# Mutational analysis of a nanobody designed against 2-dehydro-3-deoxy-6-phosphogalactonate aldolase

The target was 2-dehydro-3-deoxy-6-phosphogalactonate aldolase from Gammaproteobacteria.

Target sequence: MNKLFSQYLQQNPIIAILRGIQPQNCLAISQILYDLGIRIIEVPLNSPNPFISIQRLADTFQHKAIIGAGTVLTDQQVEQVYQAGGKIIIAPNLDLQVGIAAKQRQMLWLPGVFTPSEAFLALNHGADALKIFPAEAISPQTIKAWRTVLPVTSKLIAVGGINHHNIHLYLTYCDGIGIGNGLFNVGDDTATVLNKTKSILQTIN

Starting nanobody, numbered sequentially along the chain: EVQLVESGGGLVQAGGSLRLSCVASGITISTETLAWYRQPPGNERDWVATIIKEFTFYADSVKGRFTVSRDNAKNTLYLQMNSLEPEDTATYYCWDEKKNIWGQGTLVTVSS

All structures and binding outcomes below were computed, and none was confirmed by experiment.

## Aspartate in place of Glu97

Binding was evaluated for aspartate in place of the nanobody's Glu97, which neither helped nor hurt in the prediction. In the starting design, which served as the first template, this CDR3 glutamate lay against target Asp189 and Thr190 and hydrogen-bonded to the backbone and side chain of Thr190. The shorter aspartate preserved these contacts and avoided the close approach to the like charge of Asp189. Elsewhere, the salt bridge from binder Lys63 to target Asp35 was lost, possibly offsetting that relief. The template was unchanged.

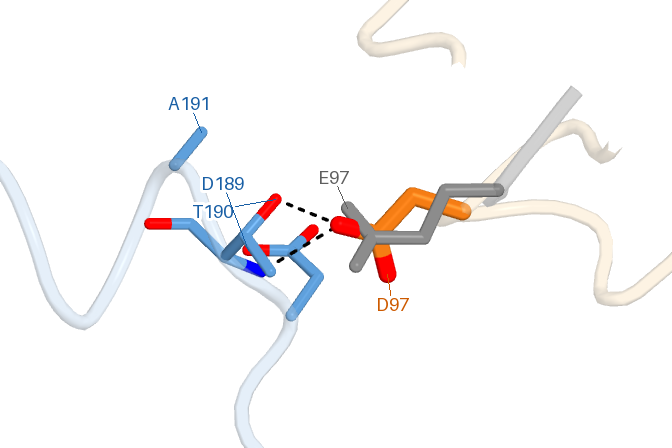
Aspartate in place of Glu97 near target Asp189, Thr190 and Ala191, with the old side chain gray, the new one orange and target residues blue. Only one of the repeated predictions is pictured each time, with dashes for its possible hydrogen bonds; the description keeps to bonds found in a majority of the models.

## Threonine in place of Ile52, glutamate in place of Phe55 and glutamine in place of Glu97

With threonine at 52, glutamate at 55 and glutamine at 97, predicted binding suffered greatly. In the template's CDR2, Ile52 rested on target Thr190, Ala191 and Leu194, and Phe55 also covered Leu194. The variant could not be placed reliably on the target. Polar side chains probably suited this hydrophobic patch poorly, but the simultaneous loss of the charge at 97 prevented attribution to any one mutation.

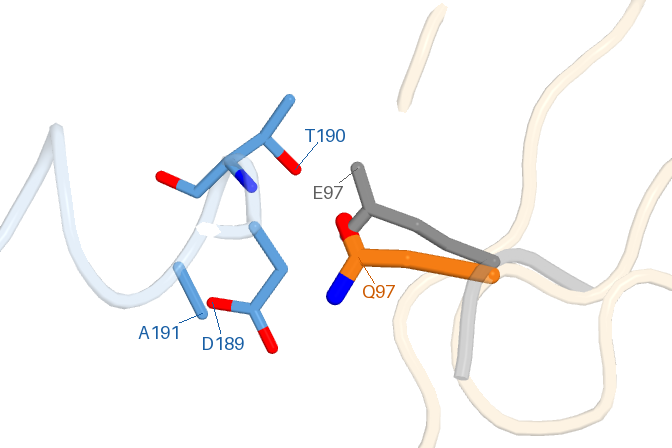
Glutamine in place of Glu97 near target Asp189, Thr190 and Ala191, with the variant superposed on the template's pose.

## Tryptophan in place of Tyr58

Tryptophan in place of Tyr58 was judged a loss for predicted binding. The CDR2 tyrosine had only grazed target Gln31, yet the variant had no dependable binding pose. So marginal a contact did not explain the result, although the larger ring may have disturbed the nanobody's own packing.

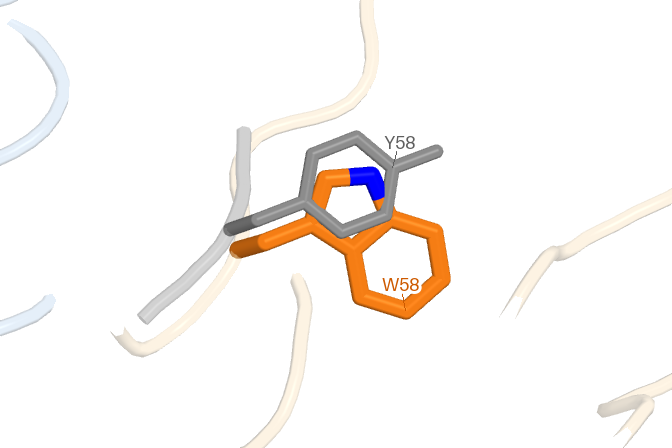
Tryptophan in place of Tyr58, with no target residue near enough to be drawn.

## Glutamine in place of Phe57

Binding was evaluated for glutamine in place of Phe57, which was predicted to hurt it severely. The CDR2 phenylalanine had lain across target Ile32, Asp35 and Leu194, bridging helices far apart in sequence. With glutamine, the model found no convincing complex. A flexible, polar amide was presumably a poor substitute for a flat ring against isoleucine and leucine side chains.

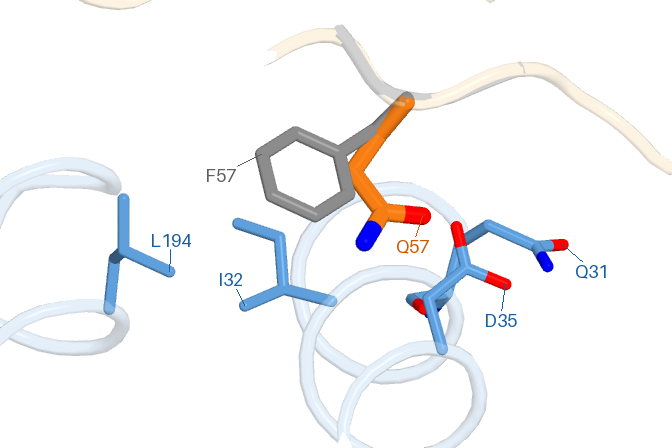
Glutamine in place of Phe57 near target Gln31, Ile32, Asp35 and Leu194, with the variant superposed on the template's pose.

## Methionine in place of Phe55, valine in place of Tyr58 and tryptophan in place of Glu97

For the combination of methionine at 55, valine at 58 and tryptophan at 97, computed binding fell sharply. The variant, whose position on the target was uncertain, had given up the ring over target Leu194, the tyrosine near Gln31 and the carboxylate that bonded to Thr190. Tryptophan could not accept hydrogen bonds as glutamate had, making it a plausible contributor, but the mutations were not separated.

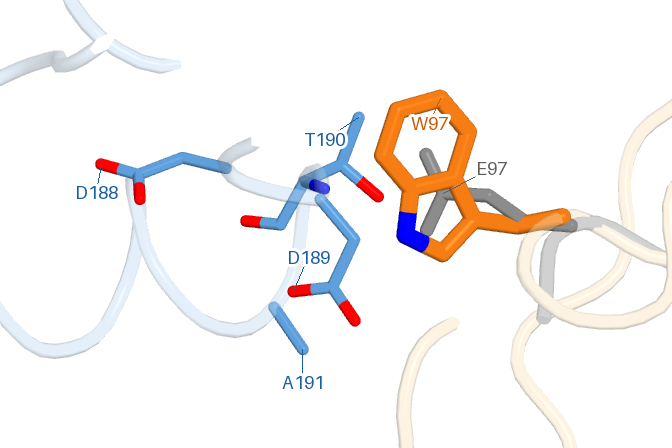
Tryptophan in place of Glu97 near target Asp188, Asp189, Thr190 and Ala191, with the variant superposed on the template's pose.

## Tyrosine in place of Phe57, serine in place of Ala59 and glutamine in place of Glu97

Tyrosine at 57, serine at 59 and glutamine at 97 together counted as a heavy loss for modelled binding. No trustworthy pose emerged. Tyrosine added a hydroxyl to the ring that had covered target Ile32 and Leu194, serine replaced a CDR2 alanine at the fringe of target Gln31, and glutamine neutralized the partner of target Thr190. Each change was chemically modest, and their individual costs remained unknown.

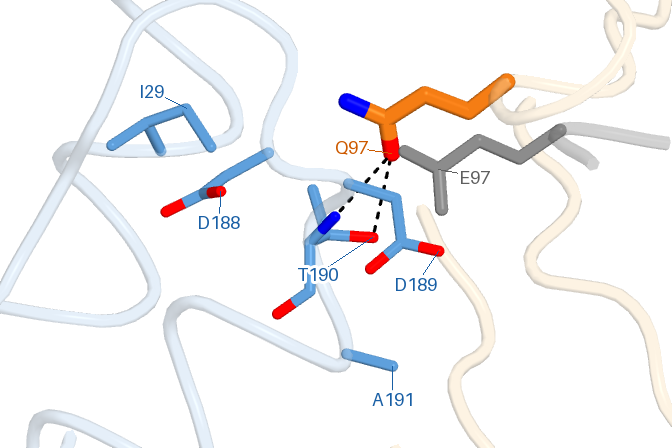
Glutamine in place of Glu97 near target Asp188, Asp189, Thr190 and Ala191.

## Tyrosine in place of Phe55

Binding was evaluated for tyrosine in place of Phe55, which helped in the prediction. The ring still rested on target Leu194, and the variant gained a hydrogen bond to Lys198, one helical turn further along. Tyrosine appeared to suit this boundary between nonpolar and charged surface, its ring covering the leucine while its hydroxyl reached the lysine. This variant became the template.

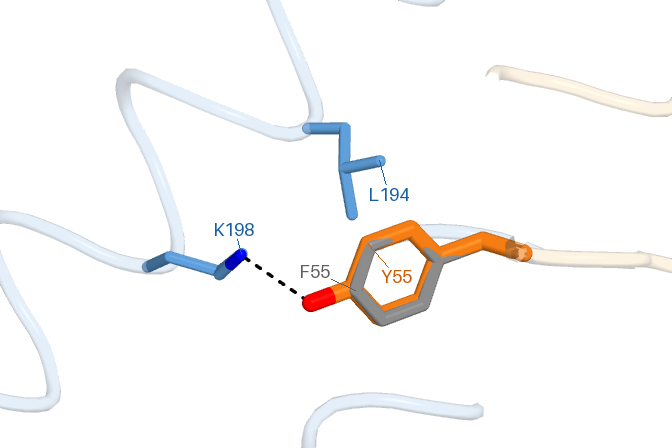
Tyrosine in place of Phe55 beside target Leu194 and Lys198.

## Serine in place of Thr33

With serine in place of Thr33, predicted binding improved greatly. The CDR1 threonine had made only glancing contact with target Thr190 and Ala191, whereas serine formed a hydrogen bond to Thr190. Removing the methyl group may have freed the hydroxyl to turn toward its partner. The unfavorable approach of binder Glu97 to target Asp189 also disappeared. Ser33 was carried forward with Tyr55.

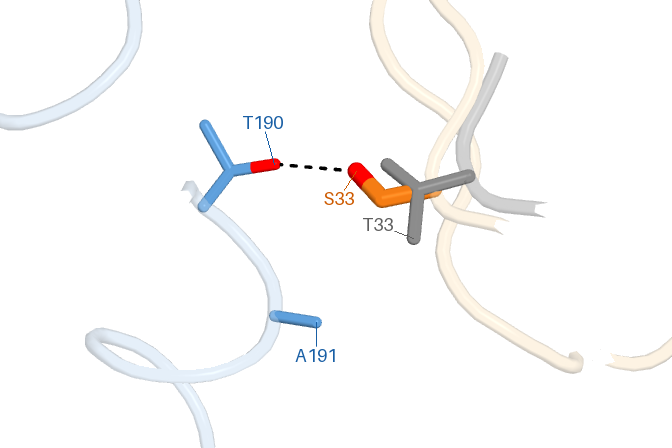
Serine in place of Thr33 beside target Thr190 and Ala191.

## Aspartate in place of Glu54, aspartate in place of Glu97 and lysine in place of Asn100

Aspartates at 54 and 97, with lysine at 100, were judged a gain for predicted binding. CDR2 position 54 had no persistent target contact before or after, and Asp97 reproduced the glutamate's contacts with target Asp189 and Thr190. In CDR3, Asn100 had stayed clear of the target, whereas lysine brushed Gly187 and Asp188. Binder Phe57 gained contact with target Gln31, while framework Glu44 lost its salt bridge to target Arg56.

A positive charge near the target's acidic loop may have helped, but no salt bridge to it appeared and the lysine was not tested alone. Aspartate at 97 had been neutral by itself in the starting design. All three mutations entered the template.

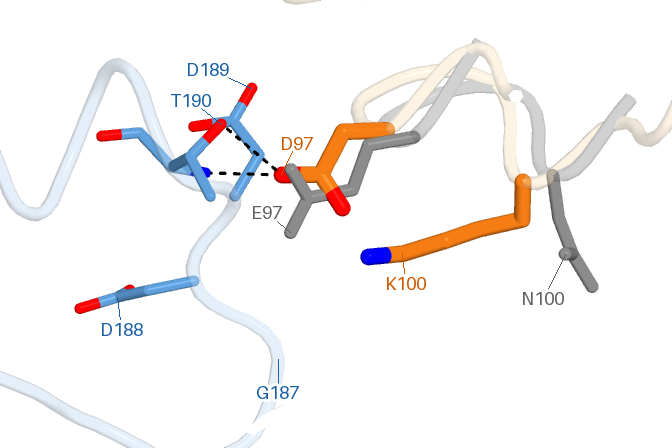
Aspartate in place of Glu97 and lysine in place of Asn100 near target Gly187, Asp188, Asp189 and Thr190.

## Leucine in place of Asp97

Binding was evaluated for leucine in place of Asp97, which hurt it badly in the model. Aspartate had hydrogen-bonded to the backbone and side chain of target Thr190, at the start of a helix. Leucine is similar in shape but has no polar side-chain atoms, and the variant did not dock convincingly. Filling the space was apparently insufficient at this position.

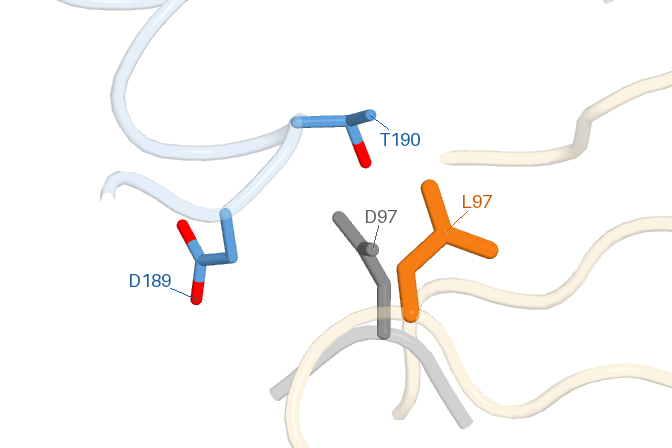
Leucine in place of Asp97 near target Asp189 and Thr190.

## Lysine in place of Thr50, phenylalanine in place of Tyr58 and leucine in place of Lys98

With lysine at 50, phenylalanine at 58 and leucine at 98, expected binding deteriorated sharply. The pose became unreliable, although the original residues had only skimmed the target: CDR2 Thr50 at Ala28 and Thr190, Tyr58 at Gln31, and CDR3 Lys98 at Asp189. A long, charged side chain at 50 may have crowded the interface, and leucine removed a positive charge near the acidic loop. Neither possibility was isolated.

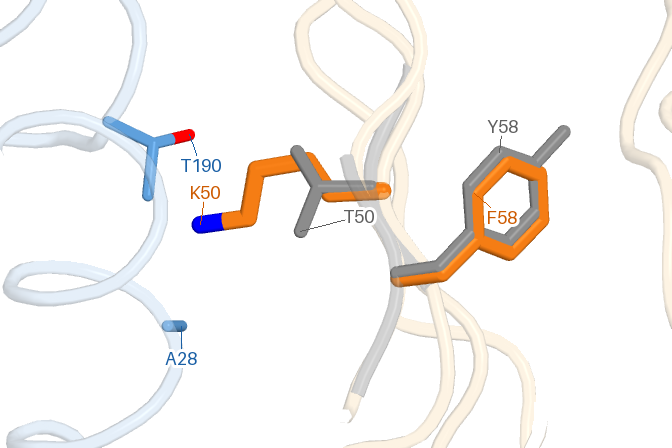
Lysine in place of Thr50 and phenylalanine in place of Tyr58, with target Ala28 and Thr190 drawn and the variant superposed on the template's pose.

## Arginine in place of Ser33, glutamine in place of Thr50 and glutamine in place of Phe57

Arginine at 33 with glutamines at 50 and 57 amounted to a major loss in predicted binding. No well-defined complex was obtained. Arginine replaced the small hydroxyl partner of target Thr190, Gln50 added length near target Ala28, and Gln57 removed the ring from target Gln31, Ile32 and Asp35. Glutamine at 57 had already been very damaging alone, so this variant revealed little about the other two mutations.

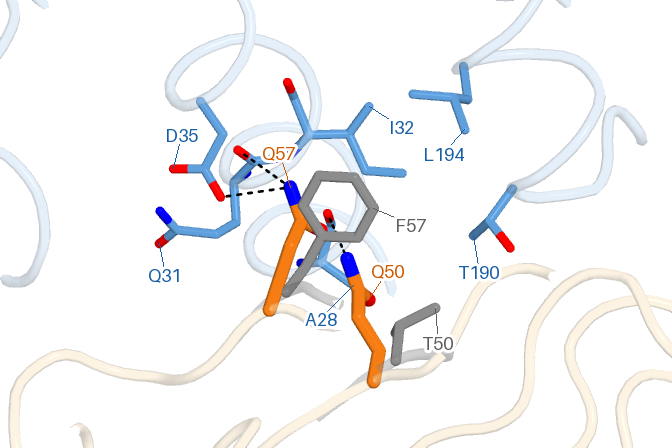
Glutamines in place of Phe57 and Thr50 near target Ala28, Gln31, Ile32, Asp35, Thr190 and Leu194.

## Tyrosine in place of Thr56

Binding was evaluated for tyrosine in place of Thr56, which made no appreciable difference to the prediction. The CDR2 threonine had no lasting contact with the target, and tyrosine only just reached target Asp35. This peripheral position seemed to have room for a ring but little surface for it to cover. The template kept Thr56.

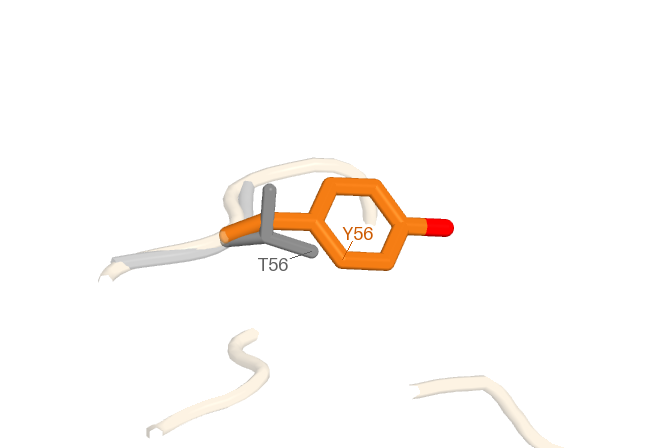
Tyrosine in place of Thr56, with no target residue near enough to be drawn.

## Threonine in place of Asp97

With threonine in place of Asp97, modelled binding suffered greatly. Aspartate's close packing and hydrogen bonds gave way to faint contact with target Asp189 and Thr190. Although polar, the short, branched threonine evidently could not reproduce the interactions of a carboxylate.

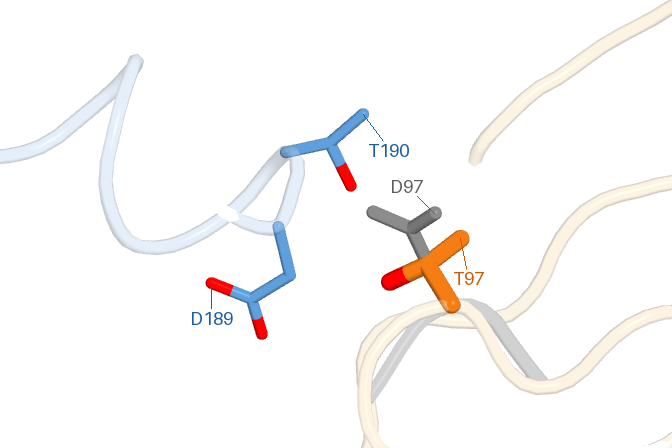
Threonine in place of Asp97 near target Asp189 and Thr190.

## Glutamine in place of Asp97

Glutamine in place of Asp97 was judged a large loss for predicted binding. It still lay against target Asp189 and hydrogen-bonded to the backbone of Asp188 and Thr190, but the bond to the Thr190 side chain was gone. Binder Phe57 also lost contact with target Gln31, and relief of a like-charge approach between binder Lys63 and target Lys64 did not compensate.

Glutamate, of similar length, had served about as well as aspartate, which suggested that the carboxylate mattered more than reach. A negative charge is generally well suited to the exposed backbone amides at the start of a helix.

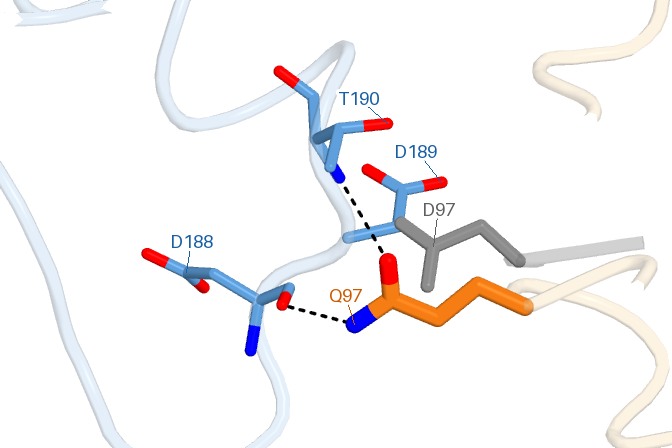
Glutamine in place of Asp97 near target Asp188, Asp189 and Thr190.

## Leucine in place of Ile52, phenylalanine in place of Tyr55 and valine in place of Thr56

Binding was evaluated for leucine at 52, phenylalanine at 55 and valine at 56, which together were predicted to hurt it severely. The variant lacked a credible pose. Phenylalanine removed the hydroxyl that bonded to target Lys198, reversing an earlier gain, though the starting design had docked with that residue. Leucine altered the branching against target Thr190, Ala191 and Leu194, and valine changed a position with no stable contact. A poorer fit at 52 was plausible but not demonstrated.

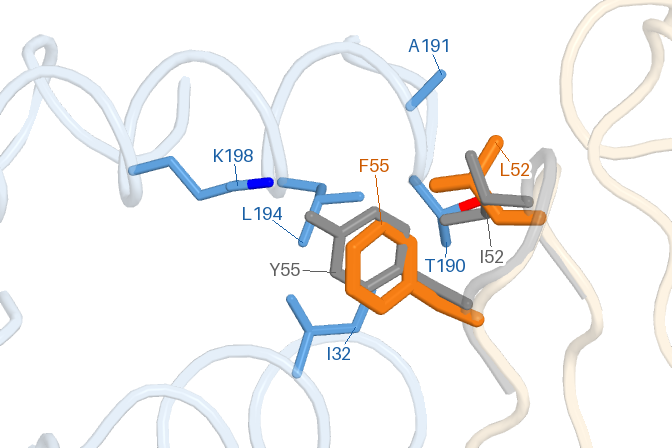
Leucine in place of Ile52 and phenylalanine in place of Tyr55 near target Ile32, Thr190, Ala191, Leu194 and Lys198.

## Selected design and requirements of the target

The best design carried Ser33, Asp54, Tyr55, Asp97 and Lys100. Its predicted binding was far better than that of the starting nanobody, and its interface was modelled with confidence.

Final sequence: EVQLVESGGGLVQAGGSLRLSCVASGITISTESLAWYRQPPGNERDWVATIIKDYTFYADSVKGRFTVSRDNAKNTLYLQMNSLEPEDTATYYCWDDKKKIWGQGTLVTVSS

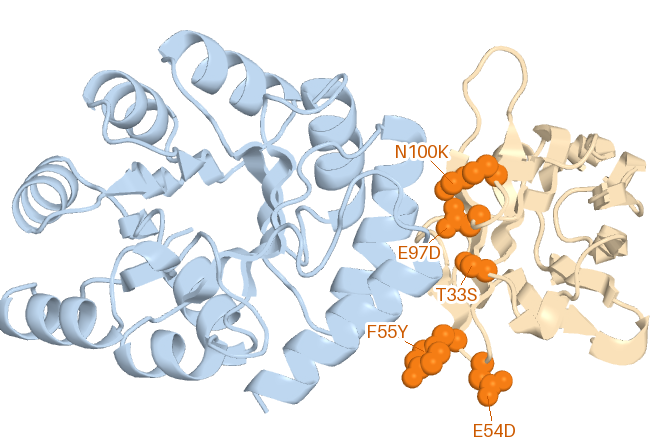
The final complex, with the target pale blue, the nanobody pale orange and side chains that differ from the start shown as orange spheres.

The predictions favored precise polar contacts around target Thr190, supplied by a small serine at binder position 33 and a carboxylate at 97. Next to these, they favored hydrophobic cover: Ile52 on target Ala191 and Leu194, Phe57 on target Gln31, Ile32 and Asp35, and Tyr55 spanning target Leu194 and Lys198. In the framework, Trp47 rested on target Leu27, Ala28 and Gln31, and Asp60 formed a salt bridge with target Lys64, although neither binder residue was varied.

The clearest changes to avoid were uncharged residues at binder position 97, glutamine at 57 and tryptophan at 58. Replacing Ile52 or enlarging Thr50 was disfavored only in combination with other mutations, so those cautions were less certain. Overall, the predictions favored keeping the hydrophobic contacts and the carboxylate intact while adding hydroxyl groups positioned to reach target Thr190 and Lys198.